Designing a nanobody against the cupin protein WbuC

The starting design is a 116-residue nanobody that rests its CDR3 loop against the strands of the target, a WbuC cupin fold metalloprotein from Enterobacteriaceae. CDR1, CDR2 and some framework residues meet the surrounding loops.

Target sequence: MTFKLLDFNLNNELKANAKKNERLRYHLNLHGSYNESVQRIIISLMRGTYIPPHYHEFKYQWEYFNVISGNICVIIFDQNGTVIEKFKLGQNTGAYGVEFSSNTIHTILCESEHSIILELKEGPFIPSKAKVIPSWAPDEQYCTYSRAEIVSVLEKIKPGQNLPEALLEQEL

Starting nanobody: EVQLVESGGGLVQPGRSLTLSCAASGFTVSKYAMGWYRQAPGKQRELVAAIVDTMTQYADSVKGRFTISRDNAKNSIYLQMNSLRPEDTALYYCAAEQVFHWDFYWGQGTQVTVSS

A model of the two together, with the target as the first chain:
């Protein structure tokens, strides 16, 4: 195969797949195996998806995001779950991408109905060096808060506010 | 709905063996990175063993004692734990982690306690 075209028909398929996924997101690996040195991932997000805050602990594990369509909000946390940065990427934001060094705790929100992002990572995939989810981050599966509650808090949270505390205040 | 159900934990004496089982539903285990993780009180959750396609990986502390395996017909993974030590005492979780996917699917965990 000499090339693989990434076009609007693919984006429509990825949107449909994200919409029917119970977690409201879907991804397509462009790499053919986990052993490739450059991992290229197309990520399809519906508004309402919850991606737990996470980071990568080894120095070579930078992460690159580029918005292909739609709008996302990036949130960066310190070790205790306090927001240190919050900013937008995509159409009409003046910014289209971001690169994180390792140990940068982050998540993203889909602000438009649907977004497509390109993620680049250095491979190969090594199971023992997979992403780390901080203990204060709500578990997507086993958590007392619904996805909608968590996303609502993340949409409103501002730099200087602590996610665990904001979730407790929402409960009360 | 994705579910992972662990079983096989318990109280055992040092030097003995246990087999943990994880039955998966809602997805096909052969299509995902599967693993066993453990969390001891006051410590972070750590990878014990992983299997993806035909590759296996083990934490250094368990190499030669623990073996991960997969049964595609039963849609399950297993952890054979031999020569158990008190330091192996932890809550053991089955996990499905898609390669470079942000989704984690966890079981509830099964307790392994190794003491005299």
């Amino acid at each position: 195969m000499t090339f693989k075209l990434l076009d609007f028909n693919l984006n429509n398929e990825l949107k449909a797949n994200a919409k029917k996924n119970e977690r409201l997101r879907y991804h397509l690996n462009l790499h053919g195996s986990y052993n490739e040195s450059v991992q290229r991932i197309i990520i399809s997000l519906m508004r309402g998806t919850y991606i737990p805050p996470h980071y990568h602990e080894f120095k070579y594990q930078w992460e690159y995001f580029n918005v292909i369509s739609g709008n996302i909000c990036v949130i960066i946390f310190d070790q205790n779950g306090t927001v240190i940065e919050k900013f937008k990427l995509g159409q009409n934001t003046g910014a289209y991408g971001v690169e994180f060094s390792s140990n940068t705790i982050h998540t993203i929100l889909c602000e438009s109905e649907h977004s497509i992002i390109l993620e680049l990572k250095e491979g190969p995939f090594i199971p023992s060096k997979a992403k780390v989810i901080p203990s204060w981050a709500p578990d997507e599966q086993y958590c007392t808060y619904s996805r909608a509650e968590i996303v609502s808090v993340l949409e409103k949270i501002k730099p200087g506010q602590n996610l665990p505390e904001a979730l407790l205040e929402q409960e009360l | 709905e994705v579910q992972l159900v662990e079983s096989g934990g318990g109280l055992v004496q040092p030097g003995r063996s246990l087999t943990l089982s994880c039955a998966a539903s809602g997805f096909t285990v052969s299509k995902y990175a599967m693993g066993w993780y453990r969390q001891a009180p006051g410590k972070q959750r750590e990878l014990v063993a992983a299997i993806v396609d035909t590759m296996t990986q083990y934490a250094d502390s368990v190499k030669g004692r623990f073996t991960i395996s997969r049964d595609n017909a039963k849609n399950s993974i297993y952890l054979q734990m031999n020569s158990l030590r008190p330091e192996d005492t932890a809550l053991y979780y089955c996990a499905a982690e898609q390669v470079f996917h942000w989704d984690f699917y966890w079981g509830q965990g099964t307790q392994v306690t190794v003491s005299s």

Numbering is sequential along each chain, with no antibody scheme. The nanobody's F100 and W102 lie against the target's strands, while its A33, L47, A50 and Q57 cover the target loop from F125 to S128. All structures and outcomes here are computed, and none is confirmed by experiment. Each variant makes swaps in the best nanobody so far, called the reference.

1. What follows from M to F at position 55 and F to Y at position 100? M55 grazes target P127, and F100 lies against target Q39, I41, K121 and F125. Predicted binding is weaker. No reliable pose emerges, so contacts cannot show which swap matters.

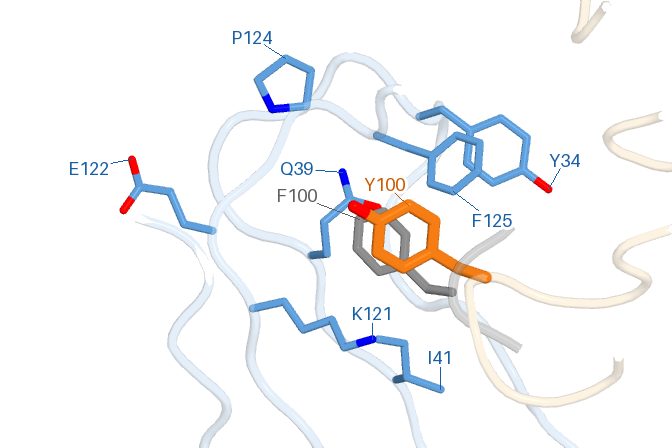
F to Y at position 100 near target Q39, I41, K121 and F125, with the old side chain gray, the new one orange and target residues blue. Throughout, dashed lines are the polar contacts of just the one model drawn; a bond that most other predictions lack is treated as absent in the text.

2. How about A to V at position 50, W to Y at 102 and Y to Q at 105? A50 touches target P127, Y105 touches target R23, and W102 nestles among target I43, I51, H54, F65, I108 and E119. The calculation disfavors this variant. Its placement is uncertain, though tyrosine may fill that largely hydrophobic pocket less fully.

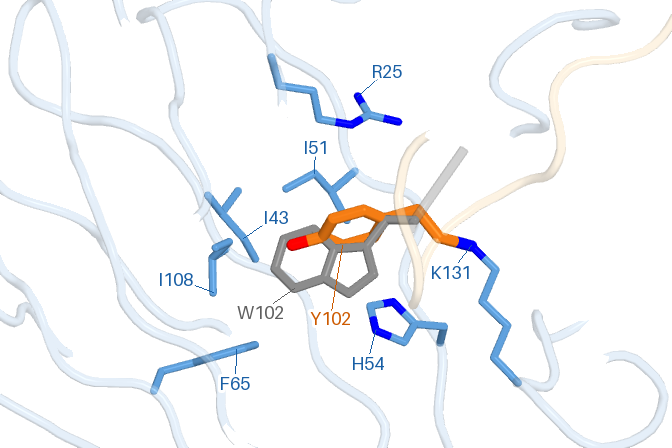
W to Y at position 102, with target I43, I51, F65 and I108.

3. What if we combine A to V at position 50, V to F at 99, F to Q at 100 and D to Y at 103? A50 meets target P127, V99 and F100 share target F125, and D103 forms salt bridges with target R23 and R25. The variant underperforms in silico. Without a dependable pose, losing the ring at 100 is only one possible cause.

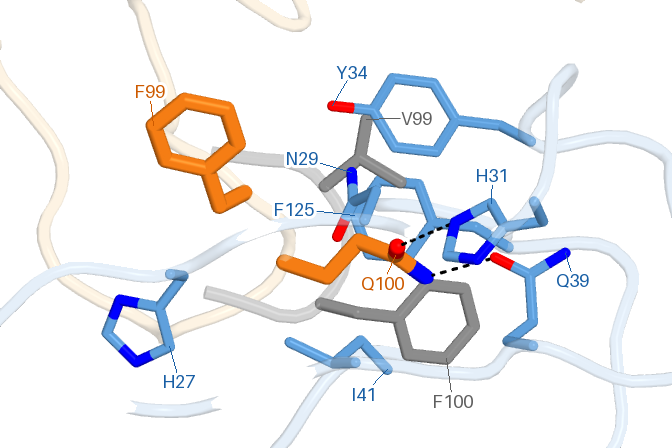
F to Q at position 100 and V to F at 99, with target Y34, Q39 and F125.

4. Where do M to V at position 55, Q to F at 57, W to E at 102 and D to T at 103 lead? M55 and Q57 adjoin target P127, Q57 hydrogen-bonds to target S128, W102 fills the pocket, and D103 pairs with the target arginines. Predicted binding is reduced. The geometry is unresolved, but a charge in a hydrophobic pocket would probably be costly.

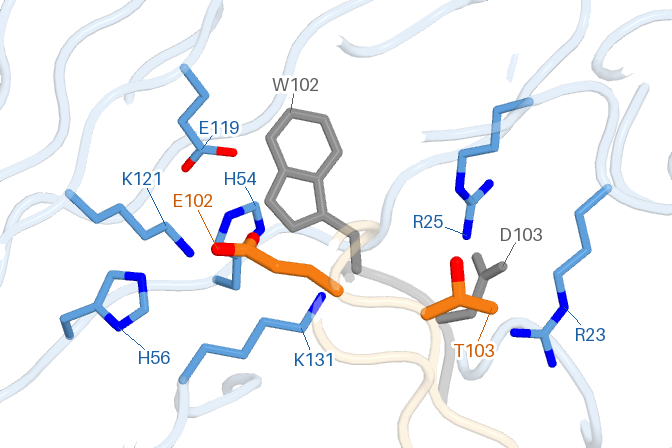
W to E at position 102 and D to T at 103, laid onto the reference pose, with target R23, R25 and H54.

5. What comes of A to P at position 33, A to K at 50, V to I at 99 and F to N at 100? A50 contacts target P127, and the others contact target F125. The set is predicted to be harmful. No convincing pose results, perhaps because the nonpolar cover over that loop is disturbed.

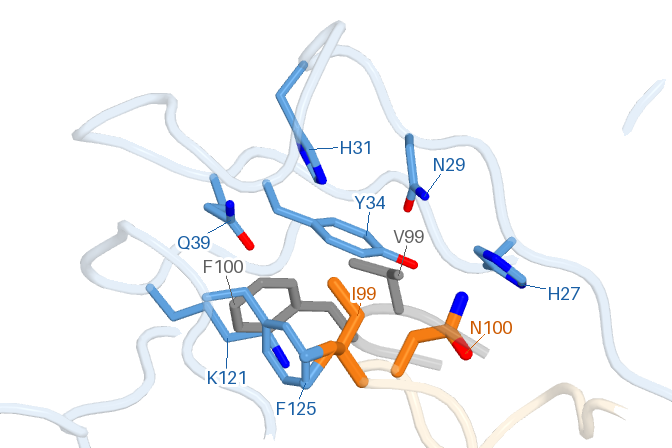
F to N at position 100 and V to I at 99, with target Y34, K121 and F125.

6. How do Q to E at position 98, F to Y at 100 and H to G at 101 fare? Q98 brushes target H27, H101 hydrogen-bonds to it, and F100 sits by target Q39 and I41. The variant is disfavored by the calculation. It cannot be placed reliably, though glycine may leave CDR3 too loose.

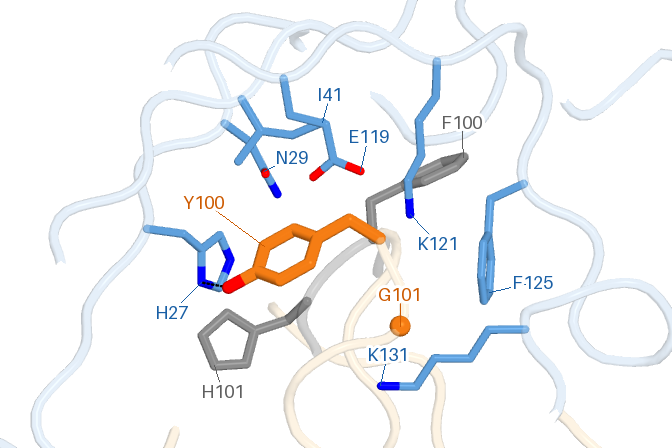
F to Y at position 100 and H to G at 101, with target H27, I41 and K121.

7. What about D to I at position 53 and H to S at 101? D53 scarcely reaches target Y34, while H101 leans on target H27. Predicted binding is weaker. Serine may be too short to keep that contact, but there is no trustworthy pose to check.

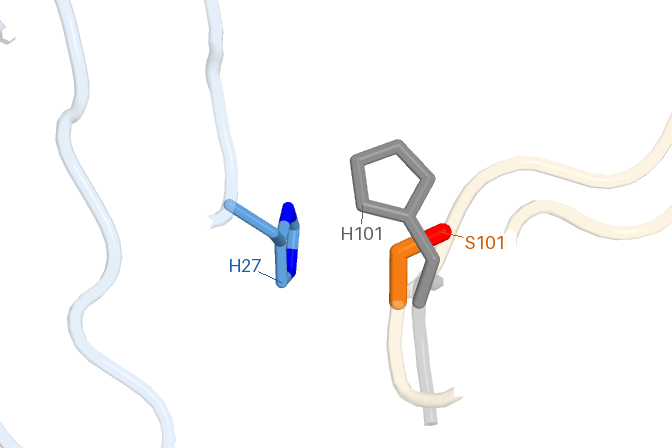
H to S at position 101, with target H27.

8. What happens with Q to N at position 57, W to D at 102 and F to M at 104? Q57 bonds to target S128, W102 occupies the pocket, and F104 rests on target K131 and I133. This combination underperforms in silico. Its pose is unsettled, and a small acid plausibly suits the pocket poorly.

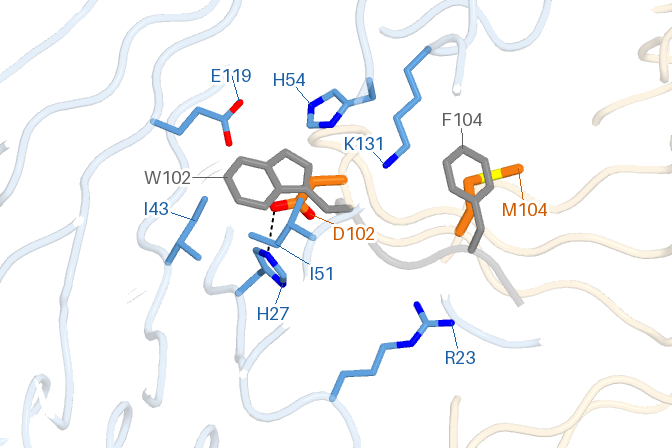
W to D at position 102 and F to M at 104, with target I43, I51 and K131.

9. What do D to E at position 53 and Q to E at 57 bring? D53 skims target Y34, and Q57 touches target P127 and hydrogen-bonds to S128. Predicted binding is improved, and this variant becomes the reference. E53 hydrogen-bonds to target S33 and lies against target Y34, which the nanobody's V99 now meets too. E57 keeps the bonds to target S128. Extra reach at 53 may help, although neither swap is tested alone.

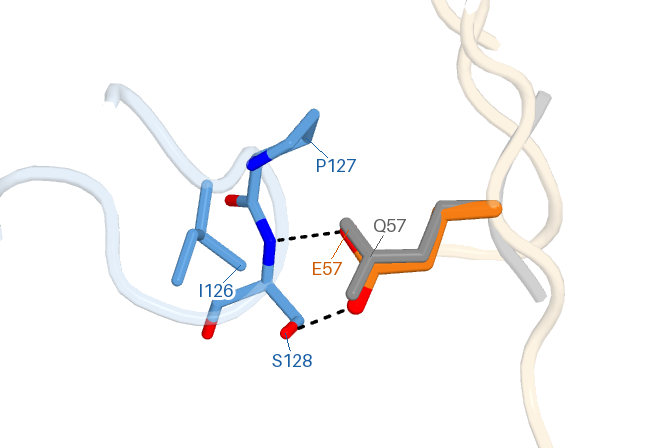
Q to E at position 57, with target I126, P127 and S128.

10. How does the reference respond to F to Y at position 100, D to G at 103 and F to Y at 104? Here F100 contacts target Q39, K121 and F125, D103 pairs with target R25, and the backbone of F104 bonds to target R23. The variant outperforms in silico, and all three swaps carry forward. Y100 hydrogen-bonds to target H31 and Q39, Y104 settles on target K131 and I133, and G103 gives up the salt bridge. Framework contacts with target Y142 also go. Polar partners for the new hydroxyl at 100 may help outweigh these losses.

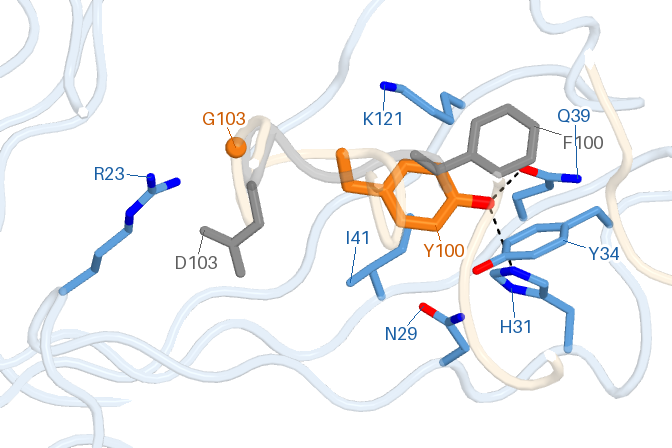
F to Y at position 100 and D to G at 103, with target R23, H31 and Q39.

11. What is the effect of M to I at position 55, E to D at 97, Q to E at 98 and H to L at 101? M55 touches target P127, E97 pairs with target K131, and the backbone of Q98 bonds to target H27. H101 now reaches target I43, F65 and E119. Predicted binding is stronger, making this the reference. E98 forms salt bridges with target R23 and R25, despite the nearby acid E140, and L101 lies along target R25, Y26 and H27. D97 keeps its pairing, while I55 makes little contact. Charge matching and leucine packing may both contribute.

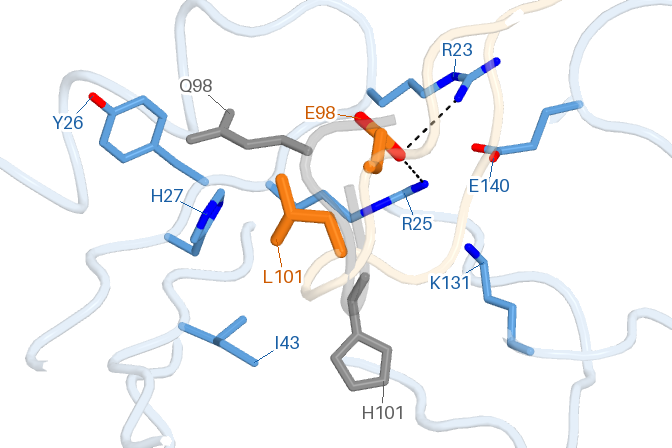
H to L at position 101 and Q to E at 98, with target R23, R25, Y26 and H27.

12. What results from E to R at position 57, Y to D at 100 and Y to F at 105? All three make hydrogen bonds: E57 to target S128, Y100 to target H31 and Q39, and Y105 to target E22 and R23. Predicted binding is reduced. Those bonds vanish, and the new links from D100 to target N29 and K121 apparently cannot compensate.

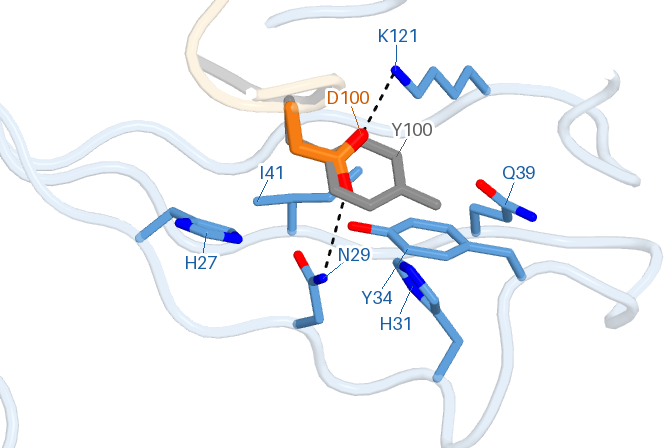
Y to D at position 100, with target N29, H31, Q39 and K121.

13. How about A to L at position 33, V to P at 99 and Y to I at 104? A33 and V99 meet target F125, and Y104 covers target K131 and I133. Predicted binding is far weaker. L33 and P99 keep their partners, but I104 loses its packing and the nanobody's E98 loses its salt bridges. The missing ring or the rigid proline may unsettle CDR3.

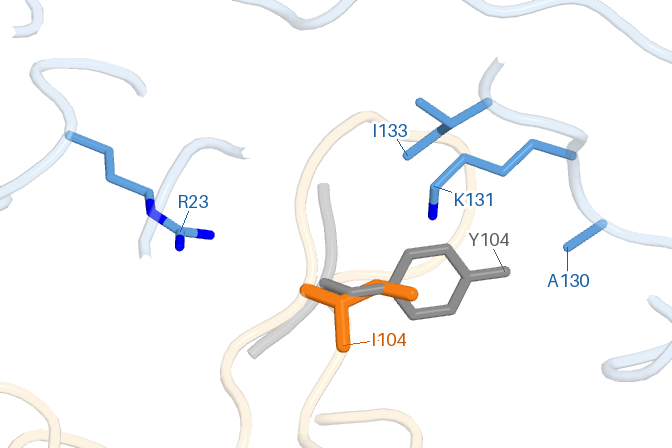
Y to I at position 104, with target R23, K131 and I133.

14. What if A to L at position 33 comes with E to D at 57? A33 touches target F125, and E57 bonds to target S128. The pair is predicted to be harmful. Both new residues keep those contacts and add target P127, so their own contacts do not explain the result. Losses elsewhere, at target S33, Y34 and Q39, may matter.

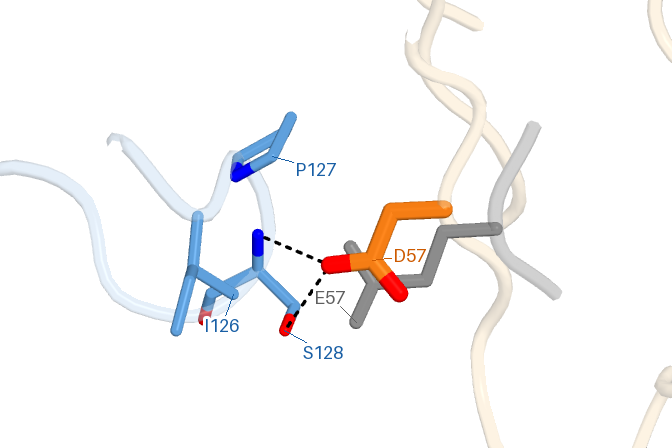
E to D at position 57, with target I126, P127 and S128.

15. Where do E to L at position 53, L to V at 101 and Y to G at 105 lead? E53 engages target S33 and Y34, L101 lines target R25 through H27, and Y105 bonds to target E22 and R23. The calculation strongly disfavors this variant. The pose shifts, taking L53 to target N35 and V101 to target H54 and K131. G105 hardly reaches the target, and the nanobody's D97 loses its salt bridge. Removing several anchors together probably lets the nanobody slip.

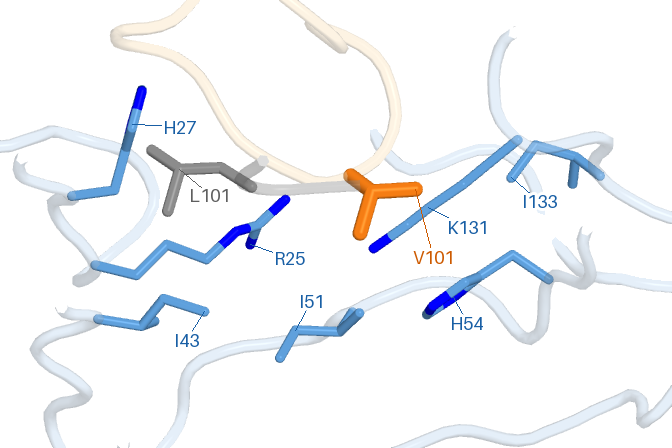
L to V at position 101, with target R25, H27, H54 and K131.

The best design is variant 11, which also carries the swaps of variants 9 and 10. Its predicted binding is far stronger than the starting design's, though the modelled interface is only moderately confident.

Final nanobody: EVQLVESGGGLVQPGRSLTLSCAASGFTVSKYAMGWYRQAPGKQRELVAAIVETITEYADSVKGRFTISRDNAKNSIYLQMNSLRPEDTALYYCAADEVYLWGYYWGQGTQVTVSS

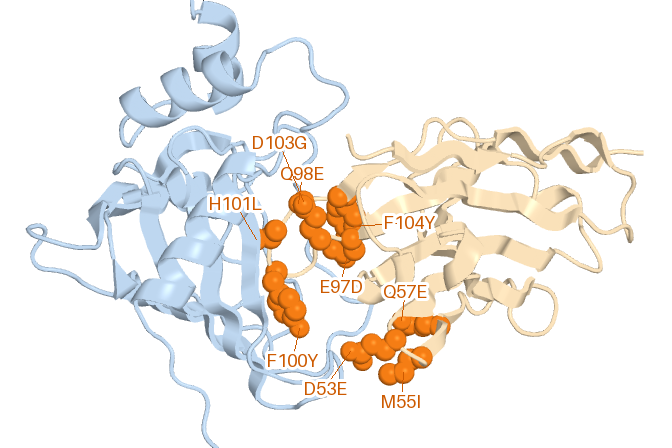
The final complex, with the target pale blue, the nanobody pale orange and side chains that differ from the start as orange spheres.

The predictions favor an interface carried by CDR3, with tryptophan at 102 in the hydrophobic pocket and tyrosine at 100 bonding to target H31 and Q39. They also favor leucine at 101, tyrosines at 104 and 105, and acids at 97 and 98 facing target K131, R23 and R25. In CDR2, glutamates at 53 and 57 hold the target loops around Y34 and S128.

Because swaps always come in groups, each preference is an inference. The calculations argue against replacing W102, removing the ring at 100 or 104, putting a small residue at 101, replacing Y105, or enlarging the alanines at 33 and 50.